Researcher: The target is an MmcQ-like protein from the Terrabacteria group, possibly a single domain of it. Where does our 67-residue helical minibinder sit?

Target sequence: MSNHVDYAQARSYCLSLDDVIEDYPFGIEPLVFKIGDERGKMFALLVRSEPAQISLKCDPDRAEMLREQYPAITAGYHLNKRHWNTIVLDGSVPDEECLALIAHSYDLVRPKRRKA

Starting binder: QSDLYYAIGRFFHILERAKRNRKLDPEEFKRRLRQLRKFVLIVGESIYPEVLEKFKKLLKEMEALDQ

Backbone model:
């Protein structure tokens, strides 16, 4: 019945993106999603809490606006806080926005050409 | 506190314990050293430099003991 994004759906969506692998660089939680081989950058950290939590990279201005809009979104203080948010996946952030934020983080991290 | 804050602190404590207990549990030491190398590679670019430097110092110490 409930269709809100949870741990399994967030994990599945991250893995559906091109060239994504998962790993446990901390040995245990959090589960980390990165792009490409061992030099690829991480774009998501996922913790199996109740509710689950996901940390995502975000454009700094958008990240600040999201934190003002959603109590479930806080700064990722241990990461570069201008670029990282943590989302509590409790259903209060709409599913489409949760998935869009995962996609946004992925896009920010995937390899780019130099500014031409 | 965010998940990553607790994860970083917990991981550092685990690594230090593995270093201290190297002679009692050398296989755990080697496993944790491999995890630390992976952590620096995957996570290091995304965390604050002062936190990363603490992990890099610990990495050098553990590598020196891995003879």
């Amino acid at each position: 019945m409930s269709n809100h994004v949870d741990y399994a759906q967030a994990r599945s969506y991250c893995l559906s993106l091109d060239d994504v692998i998962e790993d446990y660089p901390f040995g245990i939680e959090p589960l980390v999603f990165k792009i490409g081989d061992e030099r690829g950058k991480m774009f998501a950290l996922l913790v199996r809490s109740e509710p689950a939590q996901i940390s995502l990279k975000c454009d700094p201005d958008r990240a600040e606006m999201l934190r003002e809009q959603y109590p479930a979104i806080t700064a990722g203080y241990h990461l570069n806080k201008r670029h990282w948010n943590t989302i509590v996946l409790d259903g209060s952030v709409p599913d489409e926005e949760c998935l869009a934020l995962i996609a946004h983080s992925y896009d920010l991290v995937r390899p780019k050409r130099r500014k031409a | 506190q965010s998940d990553l804050y607790y994860a970083i602190g917990r991981f550092f404590h685990i690594l230090e314990r593995a270093k201290r207990n190297r002679k009692l549990d050398p296989e755990e030491f080697k496993r944790r050293l491999r995890q630390l190398r992976k952590f620096v590679l995957i996570v290091g670019e995304s965390i604050y430099p002062e936190v990363l430097e603490k992990f890099k110092k610990l990495l050098k110490e553990m590598e020196a003991l891995d003879q």

Modeller: It lies against the target's strands and nearby loops, including one loop bearing Phe26 and another bearing His78. Every gain, loss or lack of change described here, like every structure, is computed rather than measured. Each variant carries substitutions in the binder and is compared with the reference, the best design so far.

Researcher: Take Tyr5 to Asn with Ile47 to Leu. Tyr5, in helix 1, rests against target His78, while loop residue Ile47 grazes target His78 and Leu79.

Modeller: The pair is predicted to be damaging, with no reliable placement of the binder. Losing the aromatic contact may matter, but either substitution could be responsible. The start remains the reference.

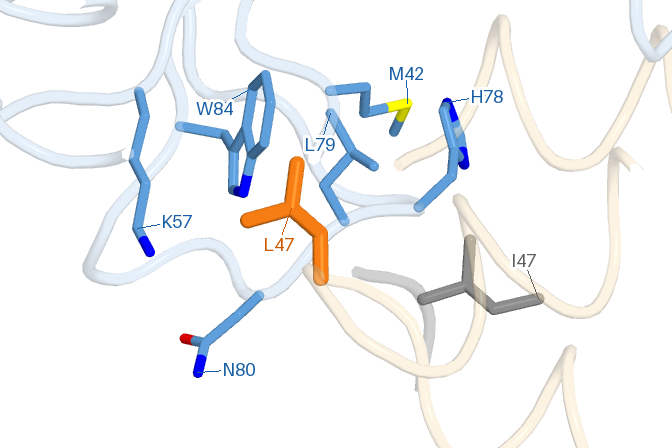
Ile47 to Leu, overlaid on the reference pose, with the old side chain gray, the new one orange, and target residues including His78, Leu79 and Asn80 blue. Here and below, any dashes link polar atoms that lie close in one sampled model; the text follows the consensus of the predictions, so the two can differ.

Researcher: What about Leu4 to Tyr with Lys38 to Leu? Leu4 nestles among target Phe26, Leu45 and Leu79. Lys38, in helix 2, touches target Pro25 and forms a salt bridge with target Asp23.

Modeller: This is predicted to be damaging, and the pose is uncertain. Leucine cannot keep the salt bridge, and tyrosine may crowd a hydrophobic patch, though their effects cannot be separated.

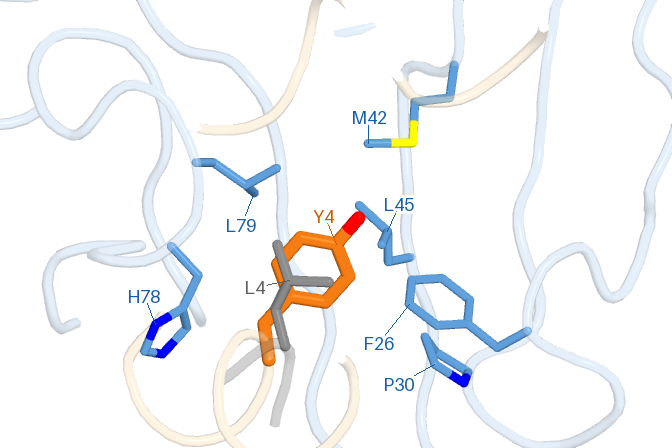
Leu4 to Tyr, overlaid on the reference pose near target Phe26, Leu45 and Leu79.

Researcher: And Gln35 to Ile with Ile42 to Asn, both in helix 2? Gln35 meets target Gly27, and Ile42 contacts target Asp23, Pro25, Lys34 and Met42.

Modeller: Together they are predicted to be damaging. The new contacts are unclear, but polar asparagine plausibly covers that surface less well than isoleucine.

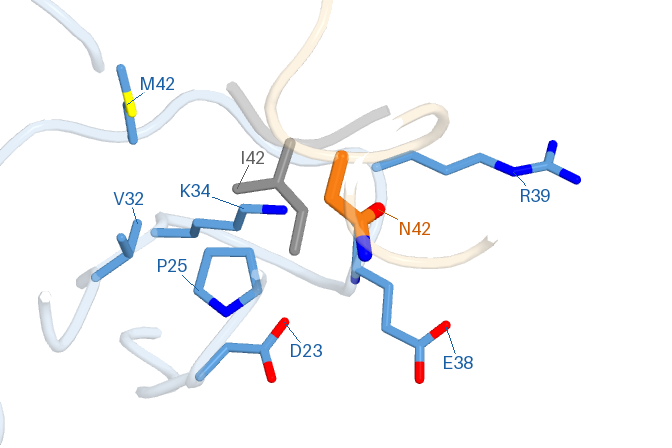
Ile42 to Asn beside target Asp23, Pro25, Lys34 and Met42.

Researcher: In helix 1, Arg10 touches target Ile28 and hydrogen-bonds to the backbone of target Glu29, while Phe11 leans on target Phe26. How do Arg10 to Phe and Phe11 to His fare?

Modeller: The prediction is a damaging change, without a dependable pose. Phenylalanine cannot supply arginine's hydrogen bond, and histidine is a less hydrophobic partner for the target ring. Either could contribute.

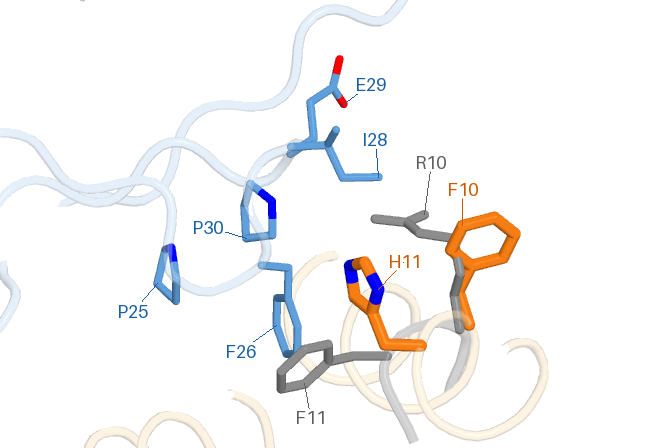
Arg10 to Phe and Phe11 to His near target Phe26, Ile28 and Glu29.

Researcher: Suppose Leu4 to His, on the hydrophobic patch, accompanies Gln35 to Lys, beside target Gly27.

Modeller: That variant is predicted to be damaging. Its placement is unresolved, although burying a polar ring among hydrophobic side chains could be part of the cost.

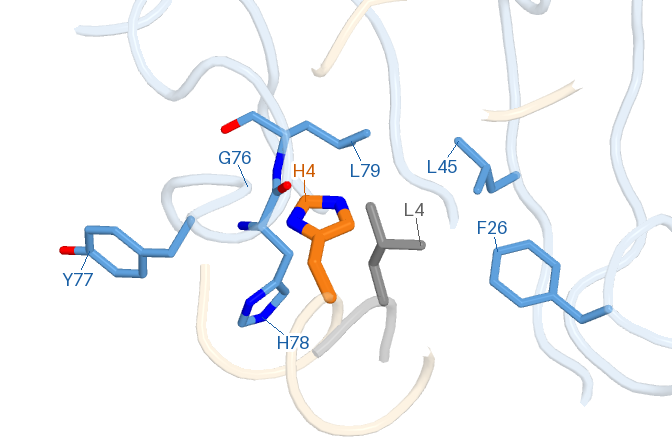
Leu4 to His, superimposed on the reference pose beside target Phe26, Leu45 and Leu79.

Researcher: What of Leu4 to Phe on that same patch, with Glu45 to His? Glu45, in helix 2, only brushes target Lys41.

Modeller: It is also predicted to be damaging, with no trustworthy pose. Phenylalanine is hydrophobic, so shape may matter at position 4, but none of these variants changes Leu4 alone.

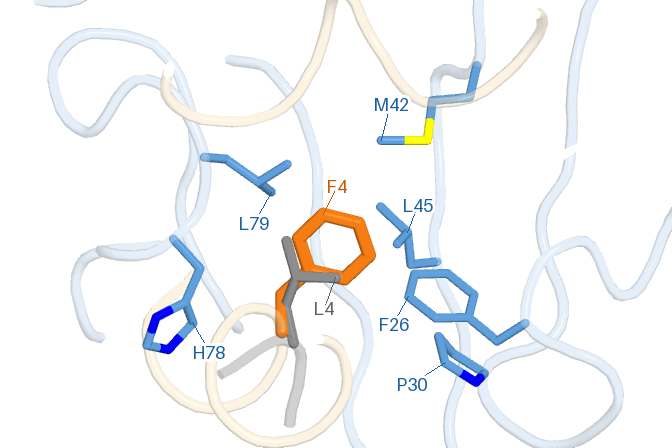
Leu4 to Phe, overlaid on the reference pose near target Phe26, Pro30 and Leu45.

Researcher: Consider Asp3 to Val with Phe39 to Tyr. Asp3, in helix 1, touches target Val47 and hydrogen-bonds to target Gln53. Phe39, in helix 2, lies against target Phe26.

Modeller: The combination comes out as damaging in the predictions, and its geometry is uncertain. Valine gives up side-chain hydrogen bonding, while tyrosine's hydroxyl may lack a partner.

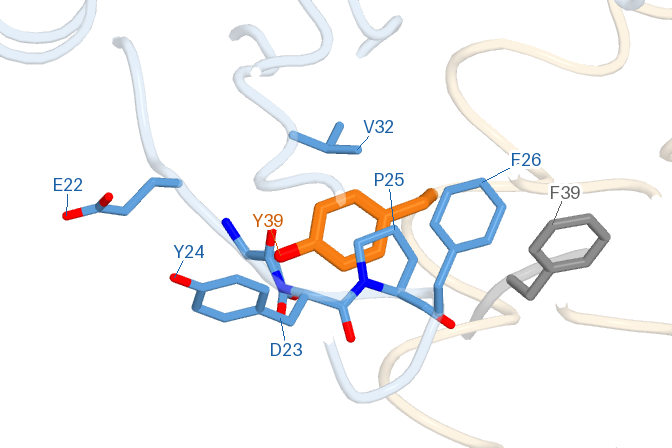
Phe39 to Tyr, laid onto the reference pose near target Pro25 and Phe26.

Researcher: How about Arg10 to Val alone, where arginine reaches target Ile28 and Glu29?

Modeller: It is predicted to be damaging, so the start is still the reference. No clear pose emerges. Valine probably lacks the reach for that loop, and its side chain cannot donate a hydrogen bond.

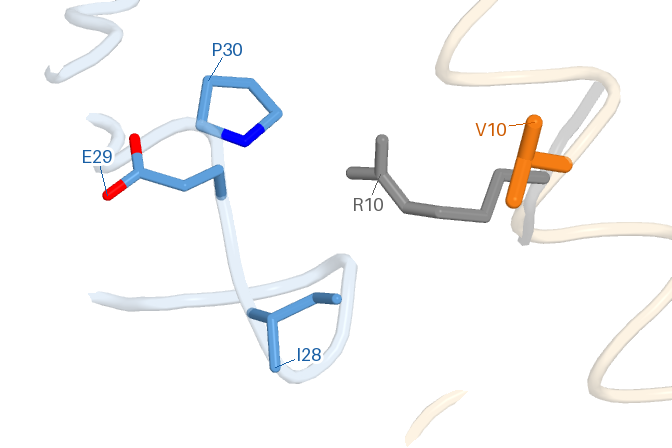
Arg10 to Val, overlaid on the reference pose beside target Ile28, Glu29 and Pro30.

Researcher: What does Gln35 to Asn do to the contact with target Gly27?

Modeller: This substitution is predicted to be advantageous and gives the new reference. Asn35 only skims the target loop from Tyr24 to Gly27, and binder Ile42 loses its packing against target Pro25. A shorter amide may let the loop settle more comfortably, but the contacts alone do not explain the gain.

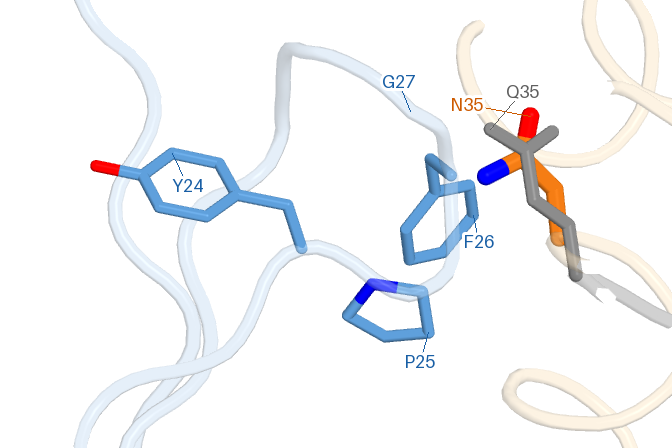
Gln35 to Asn alongside target Tyr24, Pro25, Phe26 and Gly27.

Researcher: With Asn35 in place, take Phe39 to Tyr and Glu45 to Tyr. Phe39 still meets target Phe26, and Glu45 now has a salt bridge to target Lys41.

Modeller: The pair is predicted to be severely damaging, and the binder cannot be placed reliably. Removing the acid rules out that bridge. Both variants containing Tyr39 fall behind, which casts suspicion on its hydroxyl without isolating it.

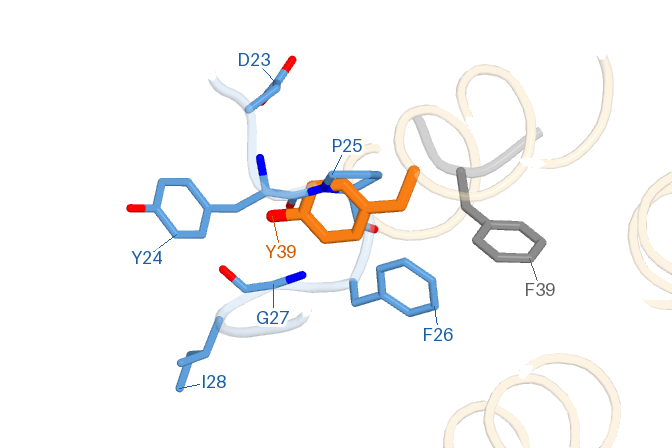
Phe39 to Tyr, superimposed on the reference pose near target Pro25, Phe26 and Gly27.

Researcher: And Ile47 to Leu by itself? Here isoleucine lightly touches target His78, Leu79 and Asn80.

Modeller: On this reference it is predicted to be very damaging, leaving no settled pose. Such slight contacts do not account for so large an effect.

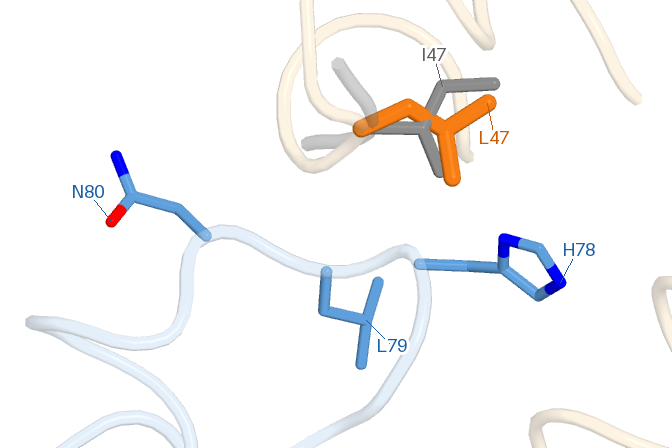
Ile47 to Leu beside target His78, Leu79 and Asn80.

Researcher: Lys38 to Glu reverses the charge that pairs with target Asp23, next to target Pro25. What follows?

Modeller: A strongly damaging effect is predicted. The new arrangement is uncertain, but the likely cause is that two acids repel where a salt bridge stood. The earlier variant with Leu38 also lacks that bridge.

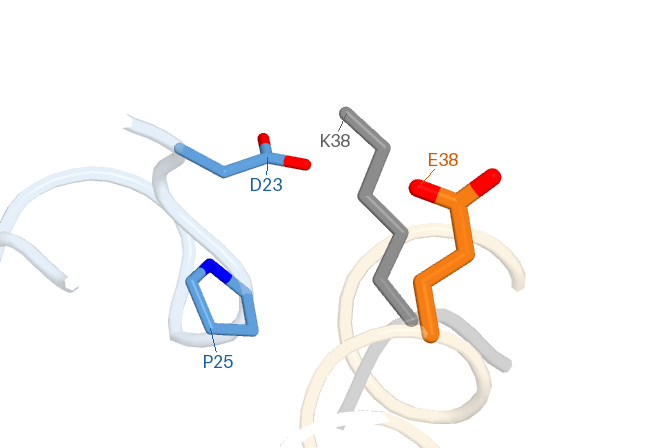
Lys38 to Glu, overlaid on the reference pose near target Asp23 and Pro25.

Researcher: What about Ser2 to Asn with Ile47 to Met? Both are loop residues with glancing contacts, Ser2 to target Thr86 and Ile47 to the target's His78 loop.

Modeller: They are predicted to be highly damaging together. With no credible pose and so little original contact, the cause stays open.

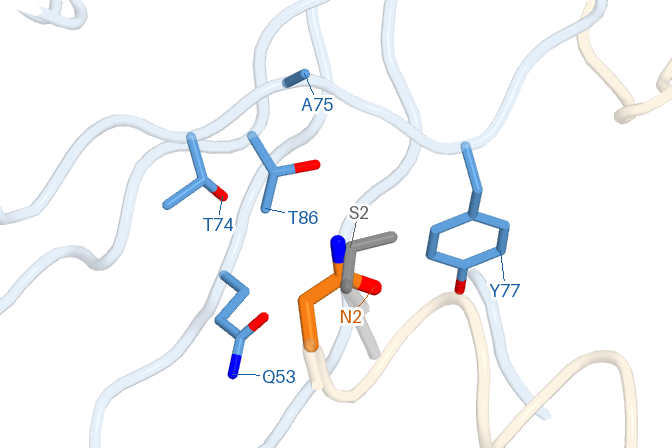
Ser2 to Asn near target Gln53, Tyr77 and Thr86.

Researcher: And Asn35 to Trp, where asparagine skims target Tyr24 through Gly27?

Modeller: Tryptophan is predicted to be severely damaging, so the reference keeps Asn35. Its contacts cannot be assigned, but the large ring probably crowds the loop, which would fit the preference for asparagine over glutamine.

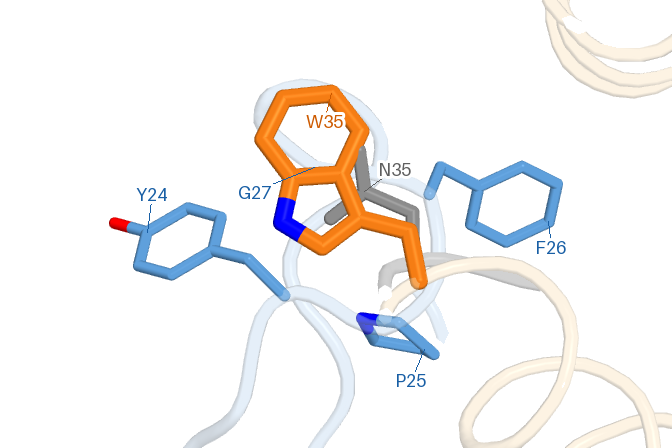
Asn35 to Trp beside target Tyr24, Pro25, Phe26 and Gly27.

Researcher: Consider Glu45 to Asp with Tyr48 to Glu. Glu45 pairs with target Lys41. Loop residue Tyr48 lies against target His78 and Asn80, with a hydrogen bond between its backbone and that of His78.

Modeller: This variant is predicted to be advantageous, and both substitutions enter the reference. Asp45 keeps the salt bridge. Glu48 retains the backbone bond and packing with target His78 and adds a salt bridge to target Lys81, while binder Val51 now meets target His78. The extra charge pair is a plausible reason, though neither substitution can be credited alone.

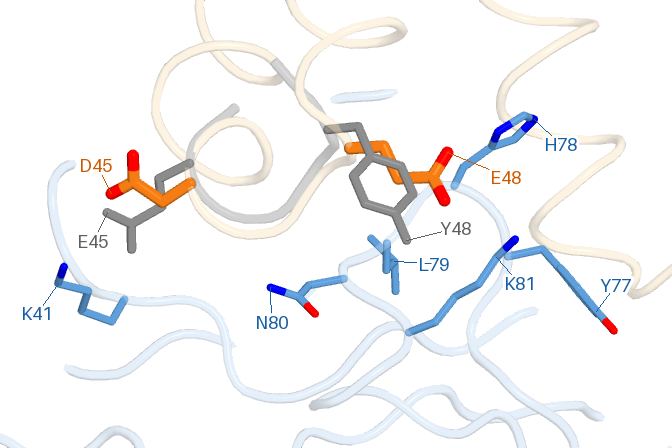
Glu45 to Asp and Tyr48 to Glu with target Lys41, His78, Asn80 and Lys81.

Researcher: In this reference, Ile47 rests against target His78. How does Ile47 to Leu fare here?

Modeller: Here it is predicted to be advantageous, and it is carried forward. Leu47 only grazes target His78, Leu79 and Asn80, so the contacts offer little explanation. The same substitution is very damaging in the predictions without Asp45 and Glu48, suggesting that those neighbours alter which shape the binder loop accommodates.

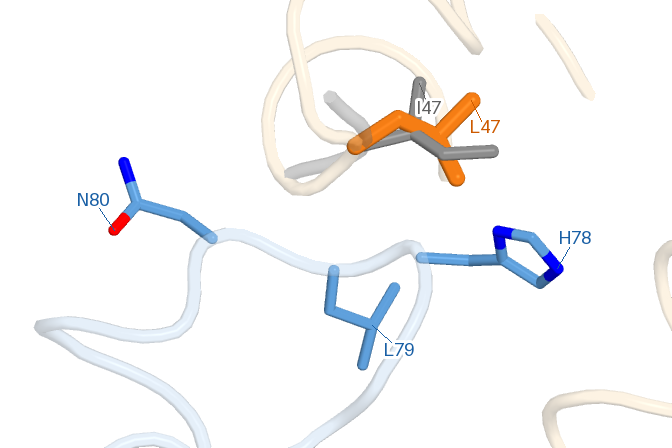
Ile47 to Leu near target His78, Leu79 and Asn80.

Researcher: What happens with Tyr5 to Asp? The ring currently lies against target Tyr77 and His78.

Modeller: The predicted effect is advantageous, and Asp5 joins the reference. It touches target Gly76, Tyr77 and His78, hydrogen-bonding to the backbones of the latter two and to the histidine side chain. Binder Leu4 gains contact with target Val47, and binder Glu48 shifts its packing from target His78 to Asn80. A compact carboxylate seems well suited to this loop's hydrogen-bond donors. The earlier Asn5 is uncharged and comes with Leu47 in a different background, so it makes a poor comparison.

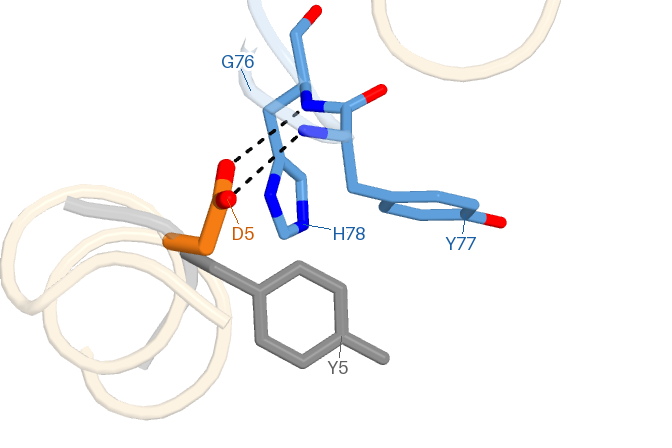
Tyr5 to Asp beside target Gly76, Tyr77 and His78.

Researcher: How about Leu41 to Tyr, in helix 2? Leucine just brushes target Glu38 and Arg39.

Modeller: It is predicted to be tolerated, essentially neutral, and the reference keeps Leu41. Tyrosine adds a hydrogen bond to the backbone of target Glu38, but at the interface's edge that may merely replace a bond to water.

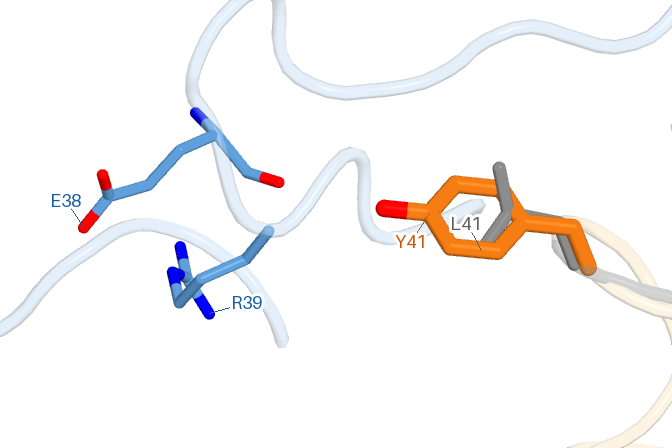
Leu41 to Tyr near target Glu38 and Arg39.

Researcher: And Glu48 to Asp? Besides its backbone bond to target His78, Glu48 touches target Asn80 and holds target Lys81 through a salt bridge and a hydrogen bond to its backbone.

Modeller: Shortening it is predicted to be damaging, so Glu48 stays. Asp48 keeps only the backbone bond to target His78. The charge is the same, but it apparently cannot reach target Lys81.

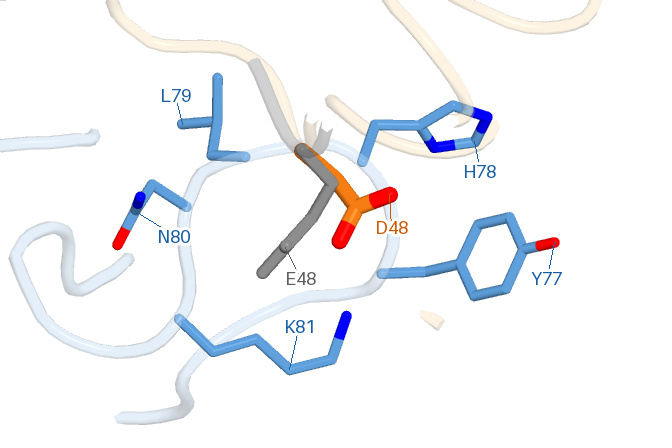
Glu48 to Asp beside target His78, Asn80 and Lys81.

Researcher: Which design comes out best overall?

Modeller: The one combining Tyr5 to Asp, Gln35 to Asn, Glu45 to Asp, Ile47 to Leu and Tyr48 to Glu. It is predicted to be far better than the start, with a confidently modelled interface.

Final binder: QSDLDYAIGRFFHILERAKRNRKLDPEEFKRRLRNLRKFVLIVGDSLEPEVLEKFKKLLKEMEALDQ

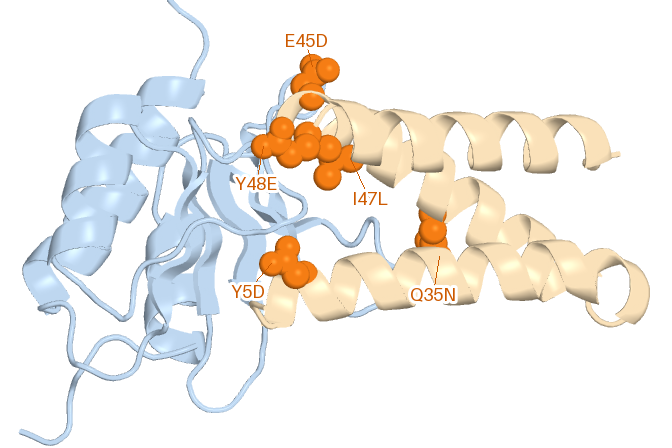
The whole final complex, with the target pale blue, the binder pale orange, and side chains that differ from the start as orange spheres.

Researcher: So what does this target want from a binder?

Modeller: The predictions favor a hydrophobic centre bordered by well-placed polar groups. In the final model, binder Ile8, Phe11 and Phe39 gather around target Phe26, binder Leu4 meets target Leu45, Val47 and Leu79, and binder Ile42 and Val43 cover target Met42. Support for keeping these comes only from contacts and, for some, paired substitutions.

Around them, the favored binder residues are Asp5 for the target's His78 loop, Lys38 for target Asp23, an acid at 45 for target Lys41, and glutamate's full reach at 48 for target Lys81. The backbones of binder Ser46 and Glu48 bond to those of target Asn80 and His78. Arginine is preferred over valine at binder position 10, small asparagine suits 35, and leucine helps at 47 only in the background with Asp45 and Glu48.

The predictions argue against bulk at 35, a negative charge at 38, a shortened acid at 48 and, more tentatively, rings at 4, a hydroxyl at 39 or a polar side chain at 42.